Client: A mostly helical site has its backbone largely occupied by internal hydrogen bonds, so a binder must contend with side chains, here a mix of greasy, polar and charged ones. How does a nanobody fit such a surface on the ENTH domain-containing protein from Glycine subgen. Soja?

The target sequence: MASKMEFKIVKAMSHNDDPTNDKYIREILNLMSHSRGYIHACVTAVSKQLGKTRDWIVALKALMFVHRLMNEGPPLFQEEILYATR

The starting nanobody: QVQLVETGGGLVQAGGSLRLSCAASGSTSSILAMGWFRQAPGKEREFVATINSDDGSTYYADSVKGRFTISRDNGKNMVYLQMHSLKPEDTAIYYCAALPRNGRATLAGLGYWGQGTQVTVSS

Predicted structure:
């Protein structure tokens, strides 16, 4: 569900150096492996966070996060990202 | 478009110092922050340090605090990473990165990256 994905994205991108951030990333990857709907939700949630944030640390963590998802995530994530940046 | 070129990598003995430079060219006004990442063989790319292009505030990974200093020139087109008290675990390819102000470019994972410069710390 979209709100479940958004919660995990917000937590993964938080300003603090919470050691549980990697756990949220793994949970996000697991959700995306189950359906294309979660992939769409992830891209939407990250875009929303980047559009809202004035905290450059959050923006920096988002860059690291997207890079990791491009490397470890499902192939459809790459397609969704390219579509979303048009 | 922004182009990033790293220089200053090399071989250094443990306890030594090294200074990395990153030159940015192109549409540099579109950059919110610049920083350094590193990747050791077989490991994920990890954050090292960043500096905000507007106010110069800095942020460091815990593993480098007190040993590394990020700085920039007045023109905001050069960013430096001064590394002191180097350890063998600092061995990695160091990448300069620029974080765009445009969230769509960040979303695409297209933050601007240099080609990397090798830092090797021998014991």
């Amino acid at each position: 569900m979209a709100s479940k994905m958004e919660f995990k994205i917000v937590k993964a991108m938080s300003h603090n150096d919470d050691p549980t951030n990697d756990k949220y990333i793994r949970e996000i990857l697991n959700l995306m492996s189950h359906s294309r709907g979660y992939i769409h939700a992830c891209v939407t949630a990250v875009s929303k966070q980047l559009g809202k944030t004035r905290d450059w640390i959050v923006a920096l963590k988002a860059l690291m996060f997207v890079h990791r998802l491009m490397n470890e995530g499902p192939p459809l994530f790459q397609e969704e990202i390219l579509y979303a940046t048009r | 478009q922004v182009q990033l070129v790293e220089t200053g990598g090399g071989l250094v003995q443990a306890g030594g110092s090294l200074r990395l430079s990153c030159a940015a060219s192109g549409s540099t006004s579109s950059i919110l922050a610049m920083g350094w990442f590193r990747q050791a063989p077989g490991k994920e790319r990890e954050f090292v340090a960043t500096i905000n292009s507007d106010d110069g505030s800095t942020y460091y990974a815990d593993s480098v605090k007190g040993r590394f200093t990020i700085s920039r020139d007045n023109g905001k087109n050069m960013v430096y990473l001064q590394m002191h008290s180097l350890k063998p675990e600092d061995t990695a390819i160091y990448y300069c990165a620029a974080l765009p102000r445009n969230g769509r470019a960040t979303l695409a994972g297209l933050g601007y990256w240099g080609q990397g410069t090798q830092v090797t710390v021998s014991s």

Consultant: Every structure and binding effect here is a model's prediction, not an experimental finding. Numbering runs sequentially along each chain, without an antibody scheme, and substitutions are always in the binder.

Client: The starting design has no reliable pose, so no contacts can be assigned. Give me a call on L32K/R104Q/T106V/A108G, in CDR1 and CDR3: keep, cut, or indifferent?

Consultant: Keep; predicted binding improves, and this becomes the working design. V106 rests against target L50, A62 and L63, while Q104 hydrogen-bonds to the backbone and side chain of target S47. K32 only grazes target W56, and G108 target T85. Exchanging threonine's hydroxyl for a methyl plausibly suits that nonpolar patch, though no substitution is isolated.

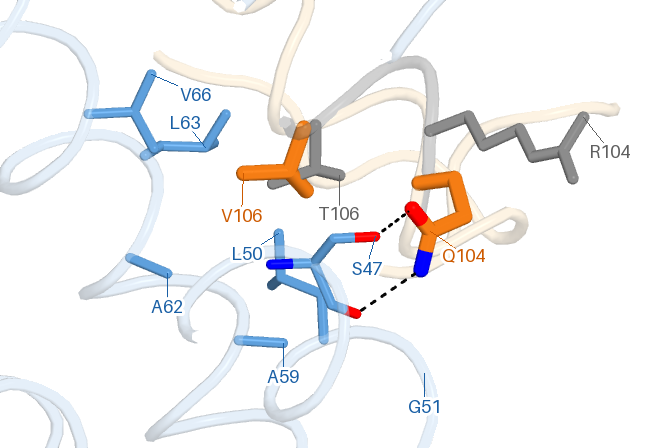
T106V and R104Q near target S47, L50, A62 and L63, with old side chains gray, new ones orange and target residues blue. Here and below, any dashes link polar atoms that lie close in one sampled model; only those that persist from model to model count as bonds in the text.

Client: Binder I51 skims target W56, and G103 skims target L50. Is I51W/G103W predicted to be the better binder?

Consultant: Yes, predicted better, and both carry forward. W103 spreads across target L50, T53, R54, D55, W56 and A59, whereas W51 remains marginal. The added aromatic surface at 103 is the likelier cause, although the two arrive together.

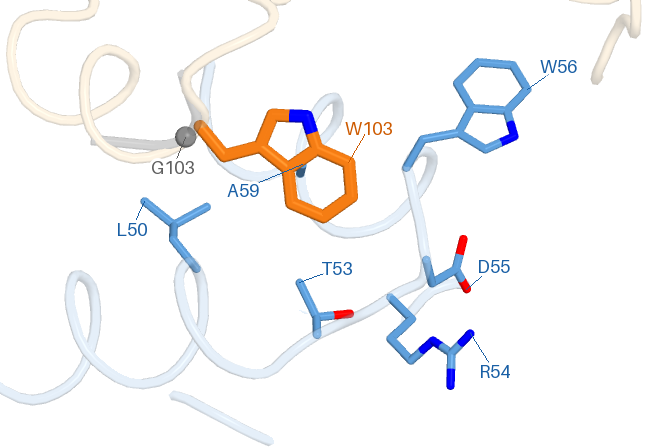
G103W beside target L50, T53, W56 and A59.

Client: In CDR2, S57 brushes target W56, and Y59 lies against target H15 and I57. Briefly: S57R/Y59R and binding?

Consultant: No appreciable predicted effect, so neither is adopted. R57 leans on target W56, while R59 retains tyrosine's partners and hydrogen-bonds to target H15. The cost of ordering and partly desolvating the arginines may cancel those gains.

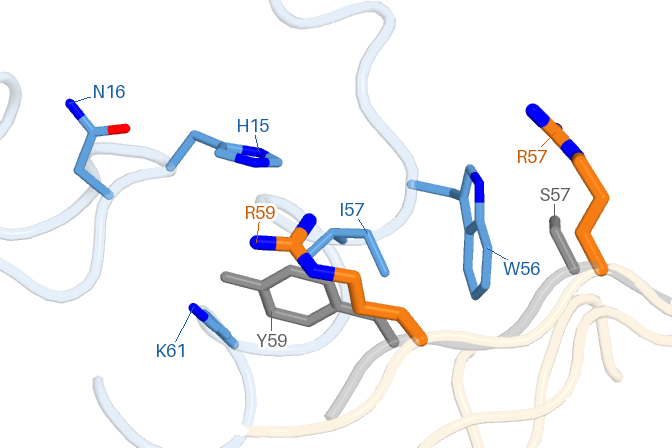
Y59R and S57R near target H15, W56 and I57.

Client: In CDR3, L99 touches target W56, A59 and L60, L107 touches target V46, S47 and I81, and G109 has no steady partner. Y59 still meets target H15 and I57. Assuming Y59Q/L99V/L107V/G109F were built, would it beat the working design?

Consultant: Probably not; it is predicted to fall far short, with no dependable pose. Shortening both leucines may loosen the hydrophobic fit, but there are no new contacts to check that against.

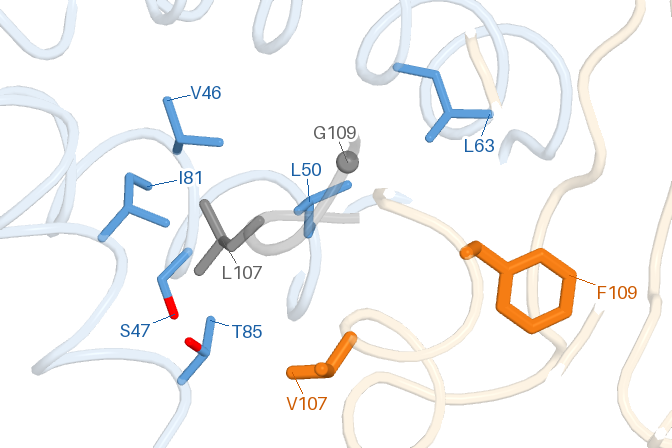
L107V and G109F laid onto the earlier design's pose, near target V46, S47, I81 and T85.

Client: Suppose L99V/V106E were present, altering the leucine on target W56, A59 and L60 and the valine on target L50, A62 and L63. Would this be a poorer binder?

Consultant: Yes, a far poorer one by prediction. V99 trades target W56 for L63, and E106 finds no steady partner. Binder F47 loses target L60, and Q104's backbone partner switches from target S47 to T53. Gains elsewhere, including a hydrogen bond from W103 to target T53, do not compensate. A carboxylate probably resists burial in the nonpolar patch, though L99V may also hurt.

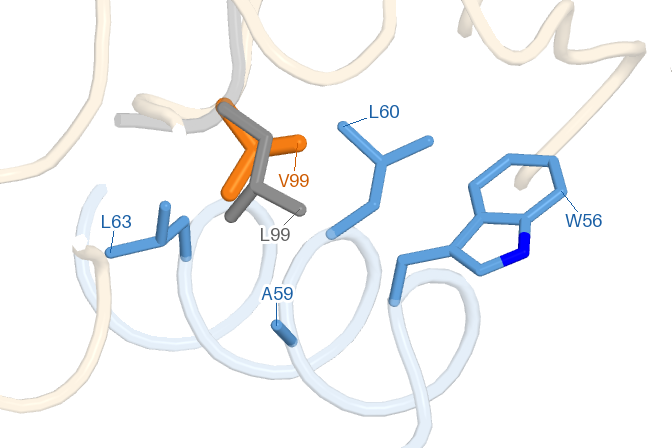
L99V beside target W56, A59, L60 and L63.

Client: Y112 contacts target L63, L110 has no steady partner, and Y59 and L99 sit by target I57 and L60 respectively. Your call on Y59F/L99W/L110A/Y112Q: keep, cut, or indifferent?

Consultant: Cut; computed binding worsens sharply, and the candidate cannot be placed with confidence. Tryptophan may fit leucine's space badly, and glutamine offers target L63 less nonpolar surface, but both are inferences.

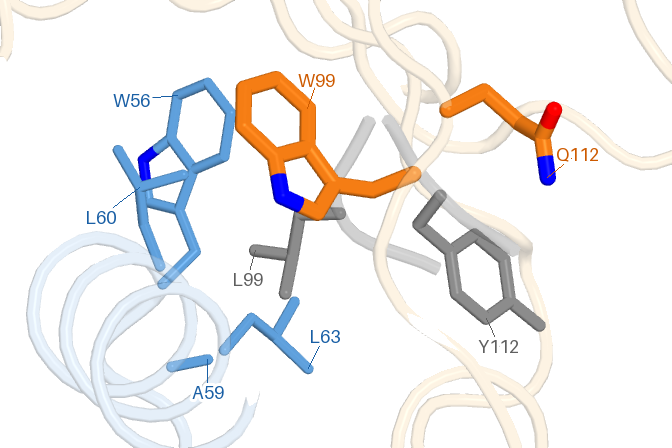
L99W and Y112Q near target W56, A59, L60 and L63.

Client: Binder N52 rests on target W56, while L110 still lacks a stable contact. Is N52V/L110W predicted to bind better?

Consultant: No, predicted far worse, without a credible pose. Valine's branching near the backbone could disturb CDR2, or tryptophan's bulk could displace CDR3; the contacts cannot settle it.

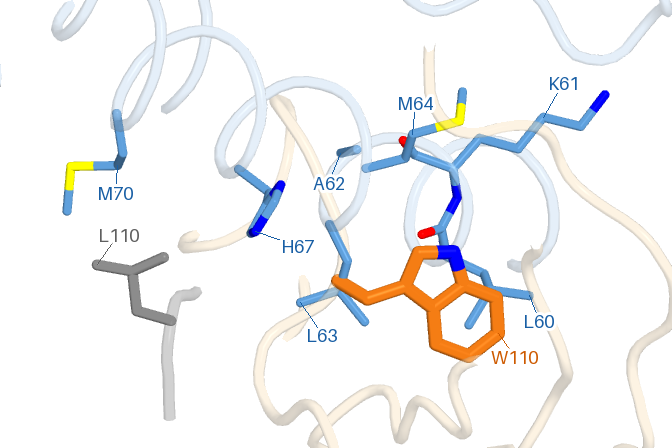
L110W laid onto the earlier design's pose, near target L63, M64, H67 and M70.

Client: A33 and L99 both touch target W56, with L99 also on target A59 and L60. Briefly: A33V/L99Y and binding?

Consultant: The pair is predicted to impair it severely, leaving no trustworthy pose. Enlarging two side chains against the same tryptophan may overcrowd it.

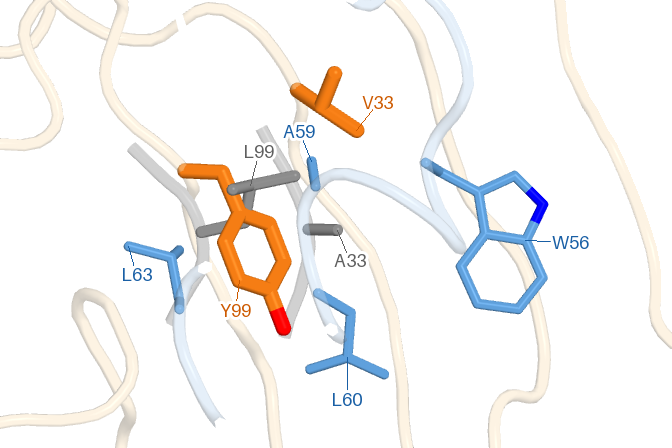
L99Y and A33V near target W56, A59 and L60.

Client: A33 and T50 contact target W56, which S57 grazes. T50 also meets target L60, and Y59 target H15 and I57. If built, would A33N/T50I/S57G/Y59F beat the working design?

Consultant: Probably not; expected binding falls far short, and no clear pose emerges. Reshaping the surface around target W56 may be responsible, as may a looser loop from glycine.

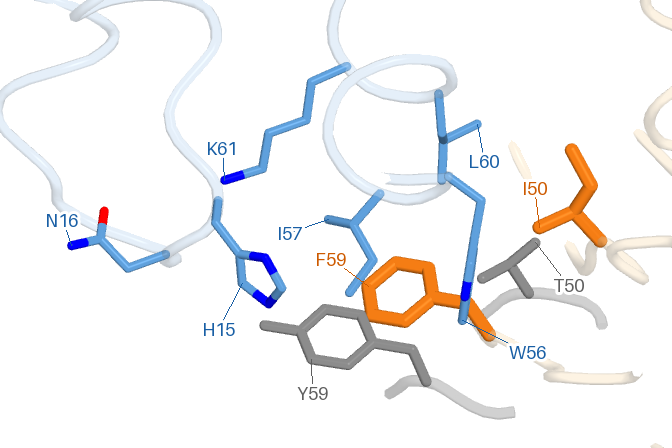
Y59F and T50I near target H15, W56, I57 and L60.

Client: M34 has no steady target contact, while W103 covers target L50, T53 through W56, and A59. Suppose M34Y/W103Y were present. Would binding be poorer?

Consultant: No, predicted better, and this becomes the working design. Y103 retains target L50, T53 and A59, and Y34 has no steady partner either. The smaller footprint does not explain the gain. Tyrosine might fit more neatly at 103, or Y34 might support the loops from within.

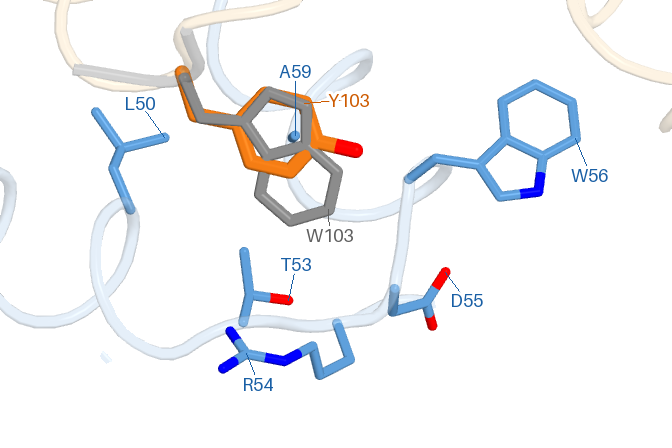
W103Y beside target L50, T53, W56 and A59.

Client: N52 still meets target W56, and Y59 lies on target H15 and I57, now hydrogen-bonding to the histidine. A98 grazes target L63, and L99 touches target A59 and L60. Keep, cut, or indifferent for N52Y/Y59T/A98V/L99V?

Consultant: Cut; predicted binding worsens greatly, and the pose becomes uncertain. Tyrosine at 52 may crowd target W56 while the shorter side chains at 59 and 99 leave gaps, but no single culprit can be named.

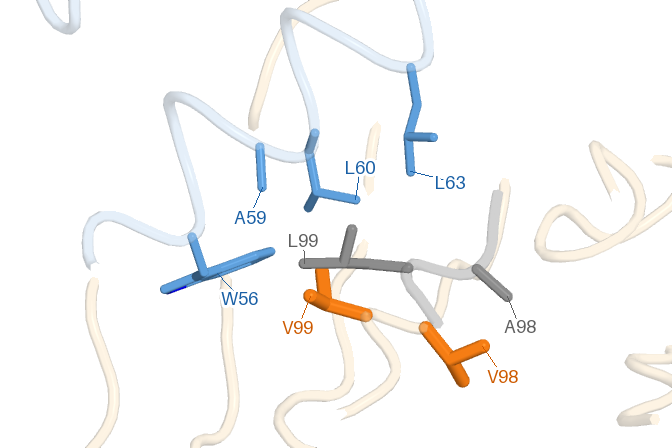
L99V and A98V near target W56, A59, L60 and L63.

Client: Y103 sits against target L50, T53 and A59, and L110 now rests on target M70. Is Y103N/L110N predicted to be the better binder?

Consultant: No, predicted worse. N103 touches target L50 and hydrogen-bonds to its backbone, but loses target T53 and A59. N110 only brushes target H67 and M70, while L107 gains target T85. The new hydrogen bond apparently cannot repay the lost nonpolar contact.

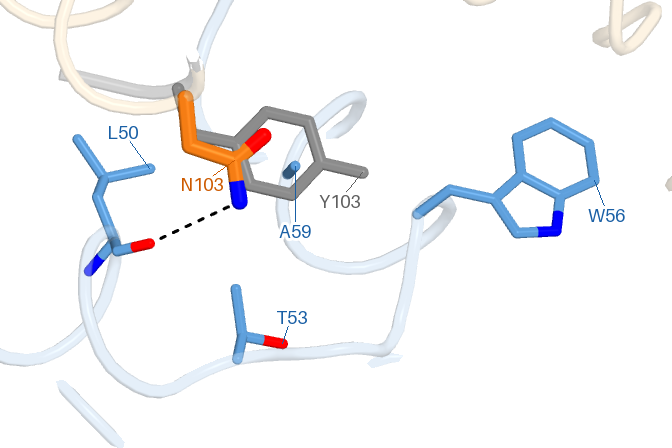
Y103N beside target L50, T53, W56 and A59.

Client: T50 meets target W56 and L60, and N52 shares that tryptophan. L99 touches target A59 and L60, and L107 nestles among target V46, S47, L50 and I81. Briefly: T50S/N52L/L99N/L107V and binding?

Consultant: Badly impaired by prediction, with no reliable placement. Serine and valine each remove a carbon from a packed position, and asparagine at 99 would face nonpolar neighbours. Those losses could add up, and N52L may contribute too.

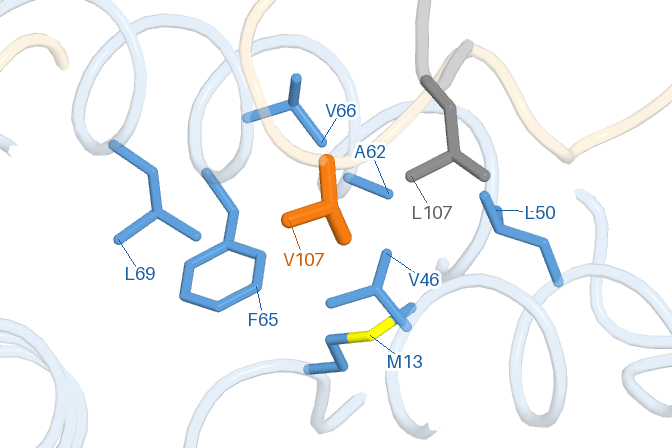
L107V laid onto the earlier design's pose, near target V46, L50, A62 and V66.

Client: Y103, V106 and L107 all touch target L50, with V106 also on target A62 and L63, while N52 lies on target W56. Assuming N52L/Y103W/V106F/L107V were built, would it beat the working design?

Consultant: Probably not; modelled binding falls far short, and no convincing pose remains. Tryptophan at 103 is accommodated in an earlier working design, so the other substitutions are likelier suspects. Phenylalanine, for instance, may be too large for valine's niche.

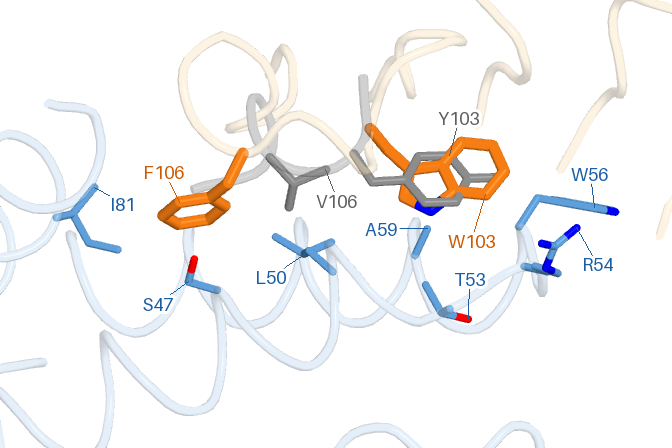
Y103W and V106F near target S47, L50, T53 and A59.

Client: Binder K32 and S57 each make only glancing contact with target W56. Suppose K32I/S57W were present. Would this become a poorer binder?

Consultant: Yes, it is predicted to be much poorer, with no settled pose. Such light contacts do not explain so large a loss. Greasy replacements for polar residues might alter the loops, or the new tryptophan might obstruct the target's.

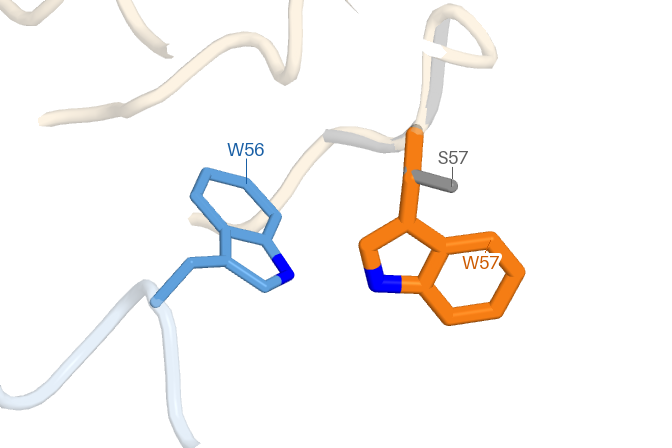
S57W laid onto the earlier design's pose, beside target W56.

Client: A33 and N52 lie against target W56, L99 against target A59 and L60, and Y103 against target L50, T53 and A59. Your call on A33M/N52L/L99G/Y103L: keep, cut, or indifferent?

Consultant: Cut; computed binding drops steeply, and the candidate has no dependable pose. Glycine removes the side chain at 99, position 103 loses its ring, and methionine may crowd target W56. Any of the substitutions could contribute.

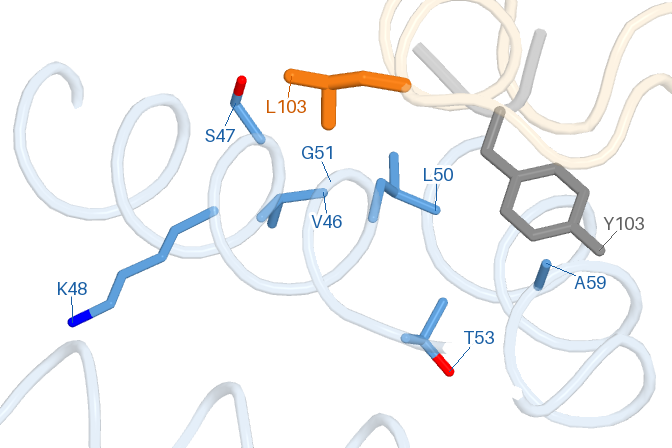
Y103L laid onto the earlier design's pose, near target L50, G51, T53 and A59.

Client: Which design comes out best overall?

Consultant: The one carrying L32K/M34Y/I51W/G103Y/R104Q/T106V/A108G. It is predicted to bind far better than the start, with moderate confidence in its interface.

Its sequence: QVQLVETGGGLVQAGGSLRLSCAASGSTSSIKAYGWFRQAPGKEREFVATWNSDDGSTYYADSVKGRFTISRDNGKNMVYLQMHSLKPEDTAIYYCAALPRNYQAVLGGLGYWGQGTQVTVSS

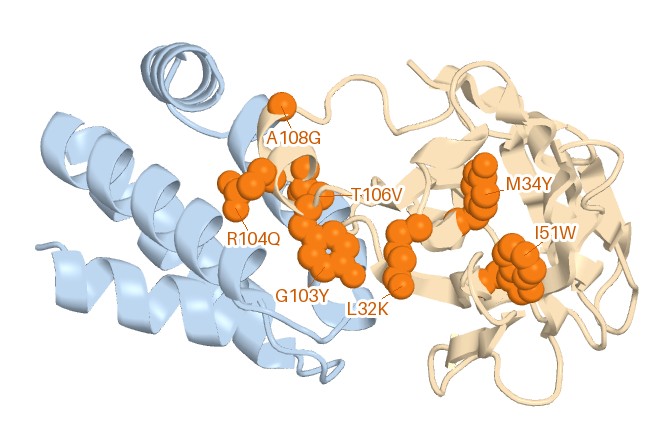
The whole final complex, with the target pale blue, the binder pale orange and side chains that differ from the start as orange spheres.

Client: What does this target want from a binder?

Consultant: The predictions favor closely fitted nonpolar side chains in CDR3: leucine at 99 against target A59 and L60, valine at 106 against target L50, A62 and L63, and leucines at 107 and 110 by target I81 and M70 respectively. They also favor an aromatic ring at 103, over target L50, T53 and A59, beside a glutamine at 104 that hydrogen-bonds to target S47.

Around target W56, the favored design keeps the compact A33, T50 and N52, while Y59 covers target H15 and I57. The framework takes part too. Aromatic F37, F47 and W113 lie along the helix from target L60 to H67, and R45 touches that histidine. E44 forms a salt bridge with target R68, although it sits near the like charges of target D22 and E72. No candidate varies those framework positions.

The predictions argue against a charge at 106, small polar residues at 103 and 110, and extra bulk around target W56, though flexible arginine at 57 is tolerated alongside Y59R. Every candidate that replaces A33, N52, L99 or L107 is predicted to bind far worse. Those substitutions always come with others, so individual blame is uncertain, but the predictions favor preserving the size and shape of these side chains.